Student: Which surface of the target does this nanobody cover? The target is a DUF6894 domain-containing protein from Rhizobiaceae.

Target sequence: MTRYFFHICSRAERIEDREGADFNTLNAALDDARLAAREILAEDVRKGQVDETRMFEIVDESGRLVARMPFSDAIN

Starting binder: QVQLVESGGALVQPGGSLRLSCAASGFTSRLVWTRWYRQAPGKEREWVAGMFATSSGTSYEDSVKGRFTISRDDARNTVYLQMNSLKPEDTAVYYCNVLGSSDYWGQGTQVTVSS

This is the structural model for those sequences.
Amino acid sequence: MTRYFFHICSRAERIEDREGADFNTLNAALDDARLAAREILAEDVRKGQVDETRMFEIVDESGRLVARMPFSDAIN
Amino acid sequence: QVQLVESGGALVQPGGSLRLSCAASGFTSRLVWTRWYRQAPGKEREWVAGMFATSSGTSYEDSVKGRFTISRDDARNTVYLQMNSLKPEDTAVYYCNVLGSSDYWGQGTQVTVSS
């Protein structure tokens, strides 16, 4: 189990994930992030409030950036 | 309009159990990033537990680990916090939080643990 932190970043702001979540592998963490991004983006679309610059910055316990995932990639 | 309404807070004896509910309305999608926070009188609000997109993405504050369990019922758009082995230190207003298109908060439910 490794703890990953899923920060939401955009041109306007950064929302830090101070709590994180535990996963067996990075691929499991990326799969969950894709699901979360898809659901959030679906809500944004229904509200007419899509911010195309939104992404996850996924960081491990040592503070190392291990992945960037634009929300738009969750639907491609 | 999105609303989160917590319920289930009560007065309970030390060692007792409670289950808190957070009912979400106005969402048309699945709740995918849910958290519980608490705030004791005169203290800052603190994180308690969180659930990311699946149940394998849960996390807990060290002081509640093994005693509290976060869960979700997608059919009802409801998040739960099962609290066991309650201690006087768990006395607080408990808040539900959902991160979706916006950062949504409930109004809170009071939990009091006292003999």

Tutor: It covers a largely acidic helix, neighboring hydrophobic strands and an acidic loop. Binder Trp33 and Phe52 rest against target Phe6 and Phe56, while all three binding loops, the CDRs, reach the helix. Every structure and outcome here is computed rather than measured. Numbering runs sequentially along each chain, without an antibody scheme, and each candidate makes swaps in the baseline, the best binder so far.

Student: Assume Arg30Ser is introduced. Is binding predicted to drop?

Tutor: No, it's predicted to stay about level, so the baseline stands. In CDR1, Arg30 hydrogen-bonds through its backbone to target Glu39, which serine only grazes. Binder Ala53 gains contact with target Ala36. The long, positive side chain seems dispensable.

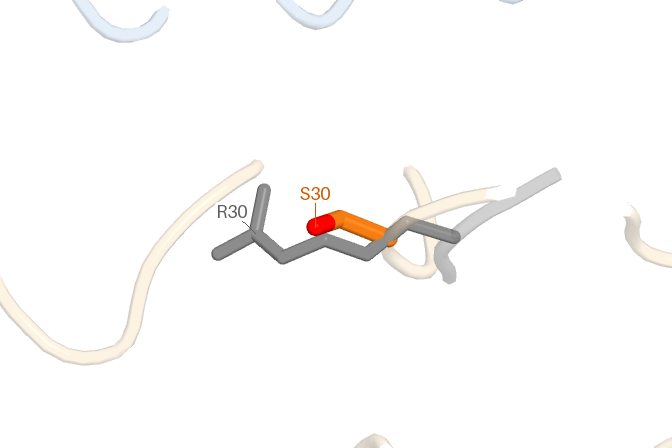
Arg30Ser, with the old binder overlaid on the new pose: the old side chain is gray, the new one orange, and no target residue, otherwise blue, is near enough to draw. Only one of the repeated predictions is pictured each time, with dashes for its possible hydrogen bonds; the discussion ignores those that don't recur across predictions.

Student: Quick check on Thr54Ile + Tyr104Ser: gain, loss, or wash?

Tutor: A predicted loss. In CDR2, Thr54 hydrogen-bonds to target Asp32, whereas isoleucine, lacking a hydroxyl, leans on target Leu35. In CDR3, Tyr104 bonds to target Glu43 and Lys47, and the shorter serine finds no lasting partner. Either swap could be responsible.

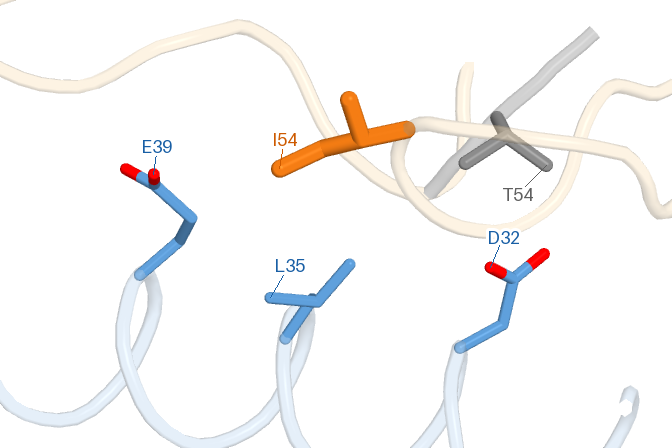
Thr54Ile beside target Asp32, Leu35 and Glu39.

Student: Gly57Lys: good idea or bad idea for binding?

Tutor: Bad idea; predicted binding drops. This CDR2 glycine skims target Ala21, Asp22, Phe23 and Asp32. Lysine settles against Phe23, but binder Trp33 loses target Ile8 and binder Phe52 loses target Phe56. The added bulk probably unseats these aromatics, and new CDR1 hydrogen bonds don't compensate.

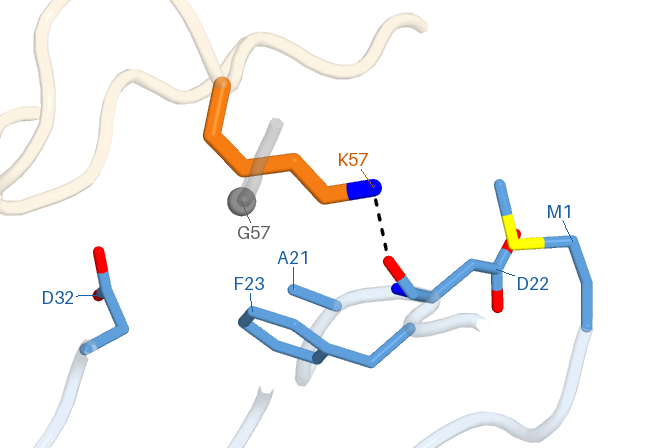
Gly57Lys among target Ala21, Asp22, Phe23 and Asp32.

Student: Does Arg30Glu + Ser101Tyr bind less or more avidly than the baseline?

Tutor: Less avidly, by prediction. Binder Glu30 keeps the backbone bond to target Glu39 but puts two negative charges together. In CDR3, Ser101 hydrogen-bonds to target Glu43 and Asp44, which tyrosine merely brushes. Both repulsion and lost bonds may contribute.

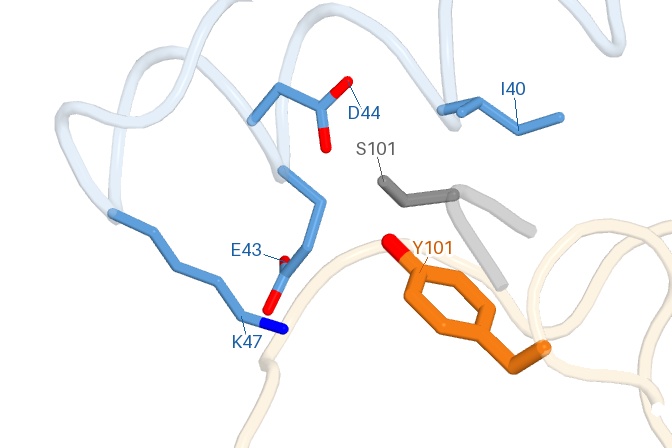
Ser101Tyr near target Ile40, Glu43, Asp44 and Lys47, with the old binder overlaid on the new pose.

Student: Suppose Ser29Arg + Ser101Arg goes in. Is binding expected to fall?

Tutor: No, it's expected to hold, and the baseline stays. Where Ser29 has only glancing contact, binder Arg29 forms a salt bridge with target Glu39. Binder Arg101 turns the hydrogen bond to target Asp44 into another. Positive charge complements this helix, but exposed salt bridges may barely repay the cost of shedding water and immobilizing long side chains.

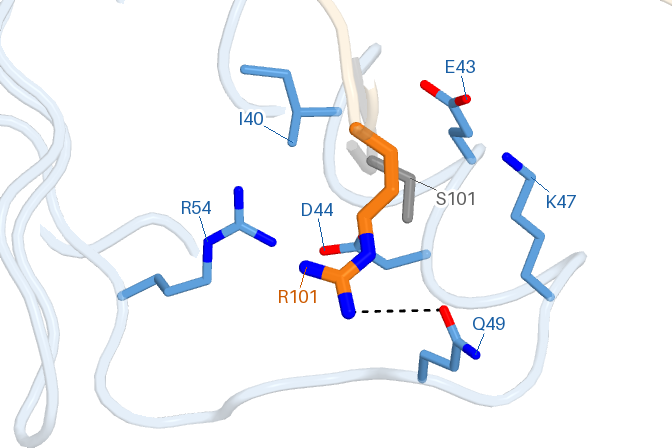
Ser101Arg with target Glu43, Asp44, Lys47 and Gln49.

Student: Gain, loss, or wash for Gly57Asp + Ser101Gly?

Tutor: A large predicted loss. No reliable pose emerges, so there are no new contacts to read. The aspartate would plausibly sit near target Asp22 and Asp32, while glycine removes a hydroxyl from CDR3 and may loosen that loop.

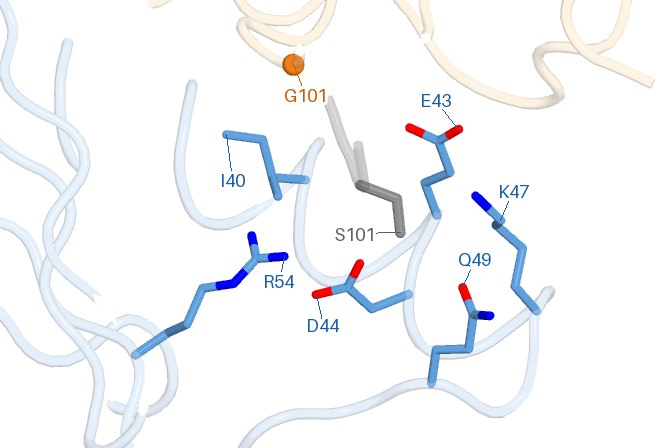
Ser101Gly overlaid on the earlier design's pose, near target Glu43, Asp44 and Lys47.

Student: Is Arg30Asp + Ser101Asp a good idea or a bad one?

Tutor: Bad; modelled binding falls sharply, again without a trustworthy pose. The original residues bond to target Glu39, Glu43 and Asp44, so I suspect repulsion between acids, though neither swap can be singled out.

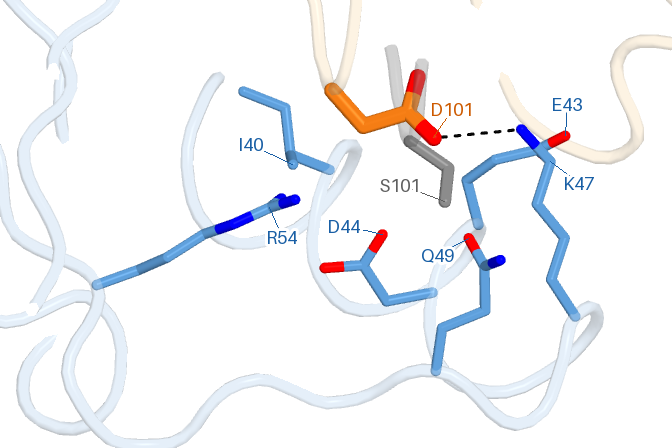
Ser101Asp with target Glu43, Asp44 and Lys47.

Student: Would Thr58Ile bind less or more avidly?

Tutor: About equally, in the prediction, so it isn't kept. Both threonine and isoleucine at this CDR2 position only brush target Asp22, apparently leaving little to gain or lose.

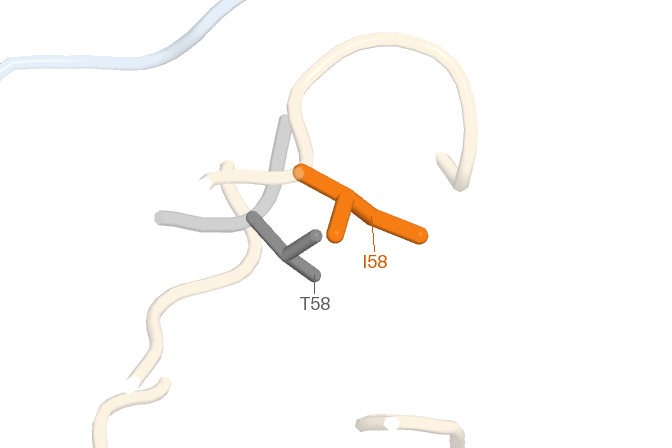
Thr58Ile, with no target residue close enough to draw.

Student: Assume Thr28Glu + Val32Phe. Does predicted binding drop?

Tutor: No, it stays roughly level, and the starting design remains the baseline. In CDR1, Glu28 still lies against target Arg46 but lacks threonine's hydrogen bond. Binder Phe32 touches target Ala36 and Glu39 just as valine does, so the larger ring finds no new partner.

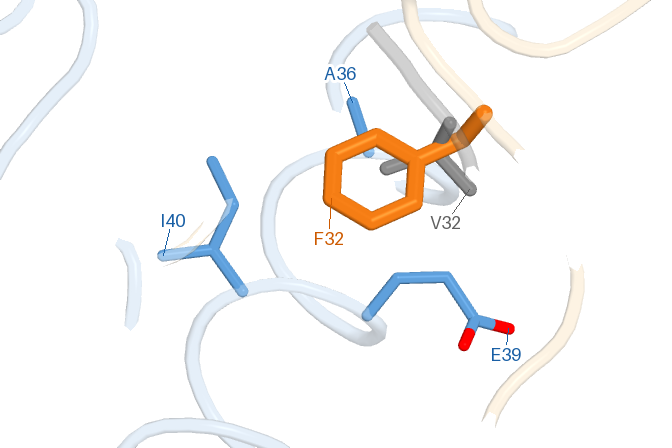
Val32Phe beside target Ala36, Glu39 and Ile40.

Student: Quick check on Asp103Glu: gain, loss, or wash?

Tutor: A predicted gain, and this becomes the baseline. Neither acid at this CDR3 position touches the target consistently. Elsewhere, binder Thr28 gains a hydrogen bond to target Glu43 as binder Ser101 and Tyr104 lose theirs, and binder Ala53 and Ser56 meet target Ala36 and Phe23, respectively. The effect may be indirect; the contacts don't settle why.

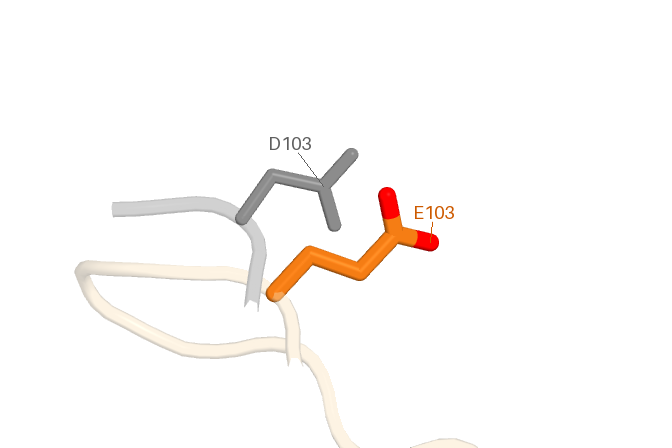
Asp103Glu, with no target residue within drawing distance.

Student: Gly57Val + Gly100Ser: good idea or bad?

Tutor: Bad; predicted binding drops steeply. In CDR3, Gly100 only grazes target Ile40, while serine bonds to target Glu43. Binder Val57 presses on target Phe23, and binder Phe52 loses target Phe56, as with Gly57Lys. That suggests crowding again, although the serine may share the blame.

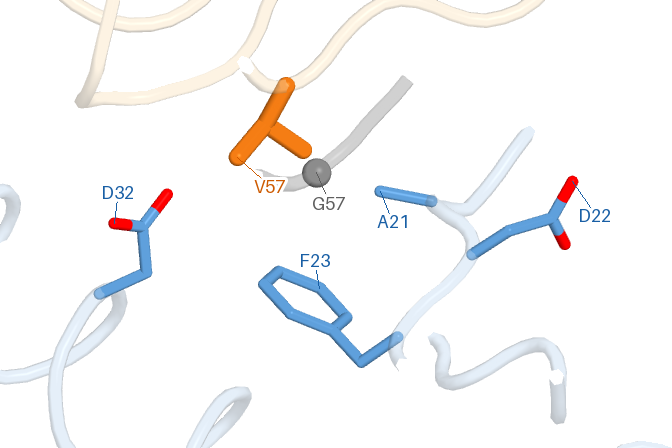
Gly57Val among target Ala21, Asp22, Phe23 and Asp32.

Student: Does Thr54Ser bind less or more avidly than the baseline?

Tutor: Less avidly, as computed. Serine keeps the hydrogen bonds to target Asp32 but loses threonine's packing against it, and binder Ser56 comes off target Phe23. Only a methyl group is removed, so a snug fit appears to matter alongside the hydroxyl.

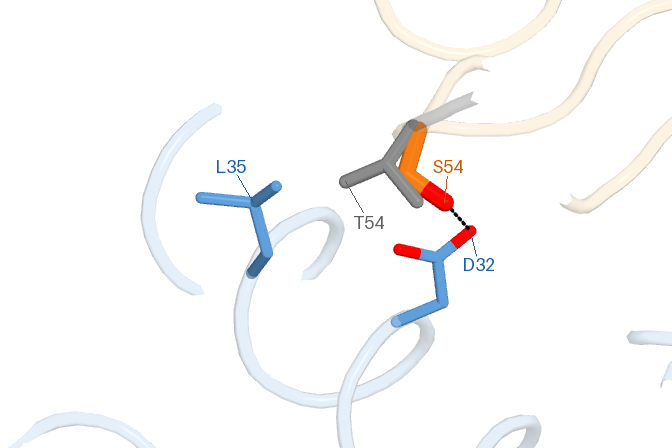
Thr54Ser beside target Asp32 and Leu35.

Student: If Phe52Met + Gly100Ser is introduced, is binding predicted to drop?

Tutor: Yes, it's predicted to drop a long way. In CDR2, Phe52 fits among target Phe6, Phe23, Asp32, Ala33, Ala36 and Phe56. Methionine picks up target Ala21 but loses Ala33, Ala36 and Phe56; a flexible chain probably fills this pocket less well than a ring. Binder Ser100 again bonds to target Glu43, and its share of the damage is unknown.

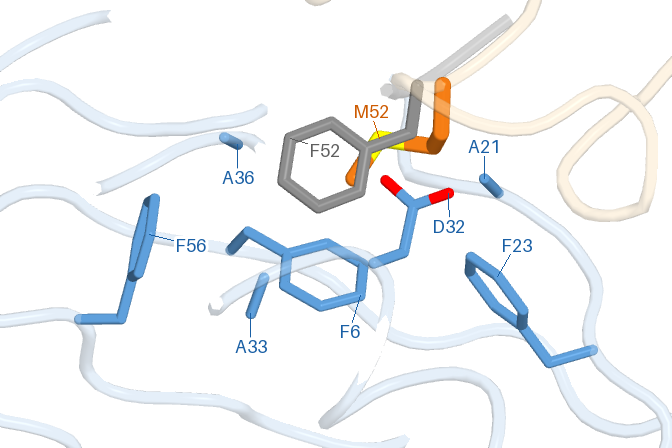
Phe52Met among target Phe6, Phe23, Ala33, Ala36 and Phe56.

Student: Gly100Ala + Ser101Thr: gain, loss, or wash?

Tutor: A computed gain, and both swaps join the baseline. Binder Ser101 bonds to target Asp44 and Lys47, whereas threonine rests on target Ile15. Binder position 100 shifts its faint contact from target Ile40 to Ile8 and Ile15. The added methyl groups may draw CDR3 toward the hydrophobic strands, though neither earns the credit alone. Binder Arg35 also gains contact with target Glu19, while binder Thr28 loses target Arg46.

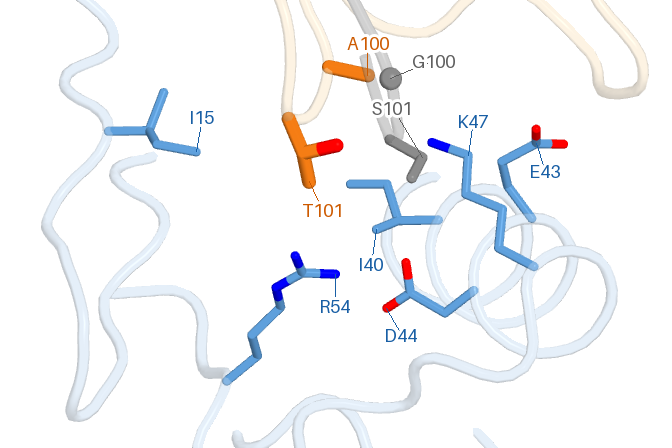
Gly100Ala + Ser101Thr with target Ile15, Ile40, Glu43, Asp44 and Lys47.

Student: How about Ser59Ala + Ser102Arg, good idea or bad?

Tutor: Good; predicted affinity rises, and both are carried forward. In CDR2, Ala59 still touches target Ala21 but gives up serine's hydrogen bond to the backbone of target Gly20. Binder position 102 has no persistent contact before or after. Extra positive charge might suit this acidic surface, but the contacts don't explain the gain.

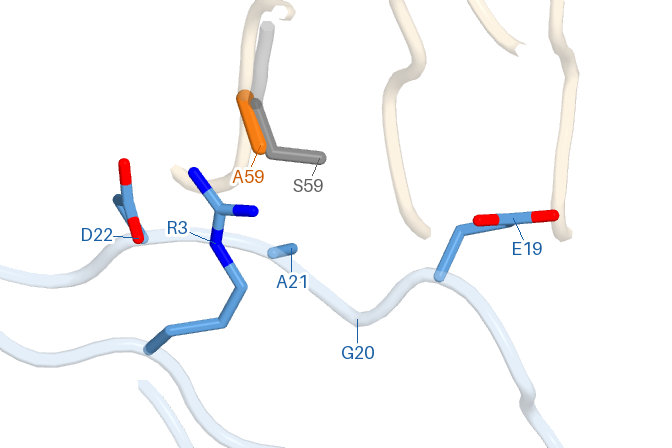
Ser59Ala near target Glu19, Gly20, Ala21 and Asp22.

Student: Would Thr101Ser + Arg102Leu bind less or more avidly?

Tutor: Far less avidly, by prediction. Binder position 101 leaves target Ile15 and bonds to target Asp44 again, while binder Leu102 gives up the positive charge and only skims target Lys47. This fits a useful role for the Ile15 contact without isolating it.

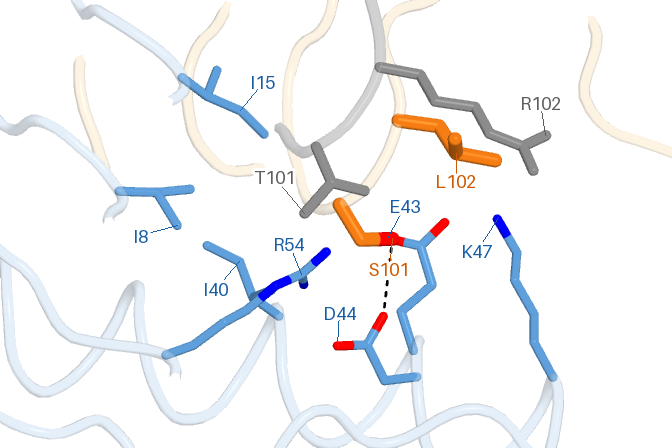
Thr101Ser + Arg102Leu with target Ile8, Ile15, Asp44 and Lys47.

Student: Assume Thr28Pro goes in. Is binding expected to drop?

Tutor: Yes, it's expected to drop. In the current baseline, binder Thr28 hydrogen-bonds to target Glu43 and, once more, Arg46. Proline only leans on Glu43. It has neither a hydroxyl nor a backbone NH, which likely accounts for the missing bonds.

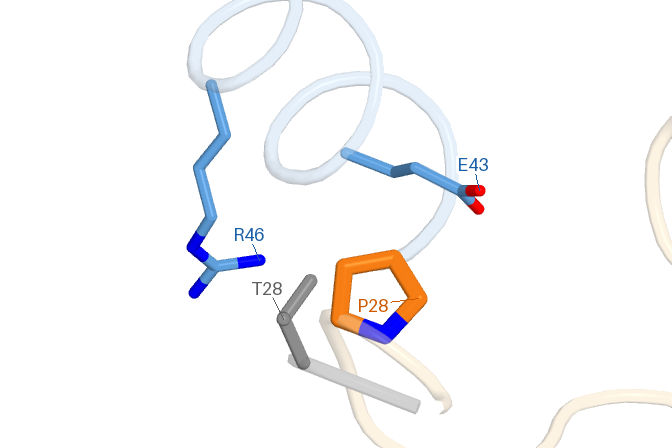
Thr28Pro beside target Glu43 and Arg46.

Student: Quick check on Ser56Ala: gain, loss, or wash?

Tutor: A predicted wash, so the baseline stands. This CDR2 serine grazes target Asp22, Phe23 and Asp32. Alanine sits more firmly against Phe23, apparently too small a change to matter.

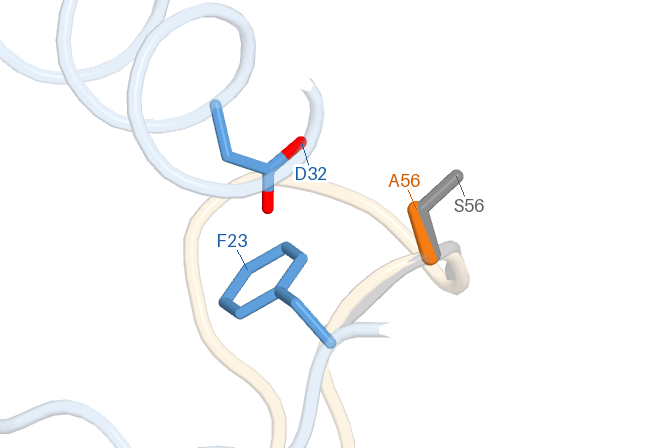
Ser56Ala beside target Phe23 and Asp32.

Student: Which design comes out best overall?

Tutor: The one carrying Ser59Ala + Gly100Ala + Ser101Thr + Ser102Arg + Asp103Glu. It is predicted to bind far better than the start, with a confidently modelled interface.

Final binder: QVQLVESGGALVQPGGSLRLSCAASGFTSRLVWTRWYRQAPGKEREWVAGMFATSSGTAYEDSVKGRFTISRDDARNTVYLQMNSLKPEDTAVYYCNVLATREYWGQGTQVTVSS

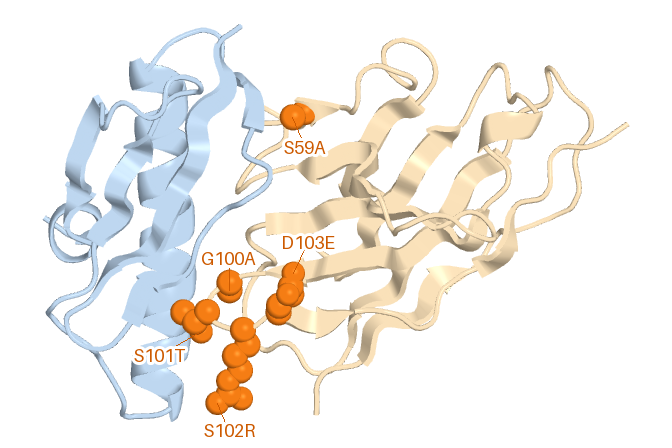
The whole final complex, with the target pale blue, the binder pale orange and side chains that differ from the start as orange spheres.

Student: So what does this target want from a binder?

Tutor: The predictions favor an aromatic center, with binder Phe52 between helix and strands and Trp33 beside it. Around that, they favor threonines, which can both pack and hydrogen-bond: binder Thr54 at target Asp32, and binder Thr28 at target Glu43 and Arg46, although glutamate is tolerated there in one pair. Binder Arg35, Tyr37 and Trp47 hold the target loop at Asp17 and Glu19, but like Trp33 they are never swapped, so their importance is inferred from contacts.

In CDR3, the favored combination is Ala100 with Thr101, facing target Ile15. Binder Glu103 and the pair of Ala59 and Arg102 also help predicted binding, for unclear reasons, while extra salt bridges to the helix bring no clear benefit. The predictions argue for keeping binder position 57 a glycine, and against trimming Thr54 or putting proline at 28. With less certainty, because the swaps come in pairs, they also argue against losing the ring at 52, serine at 100, and acids at 30 or 101, near the target's acidic helix.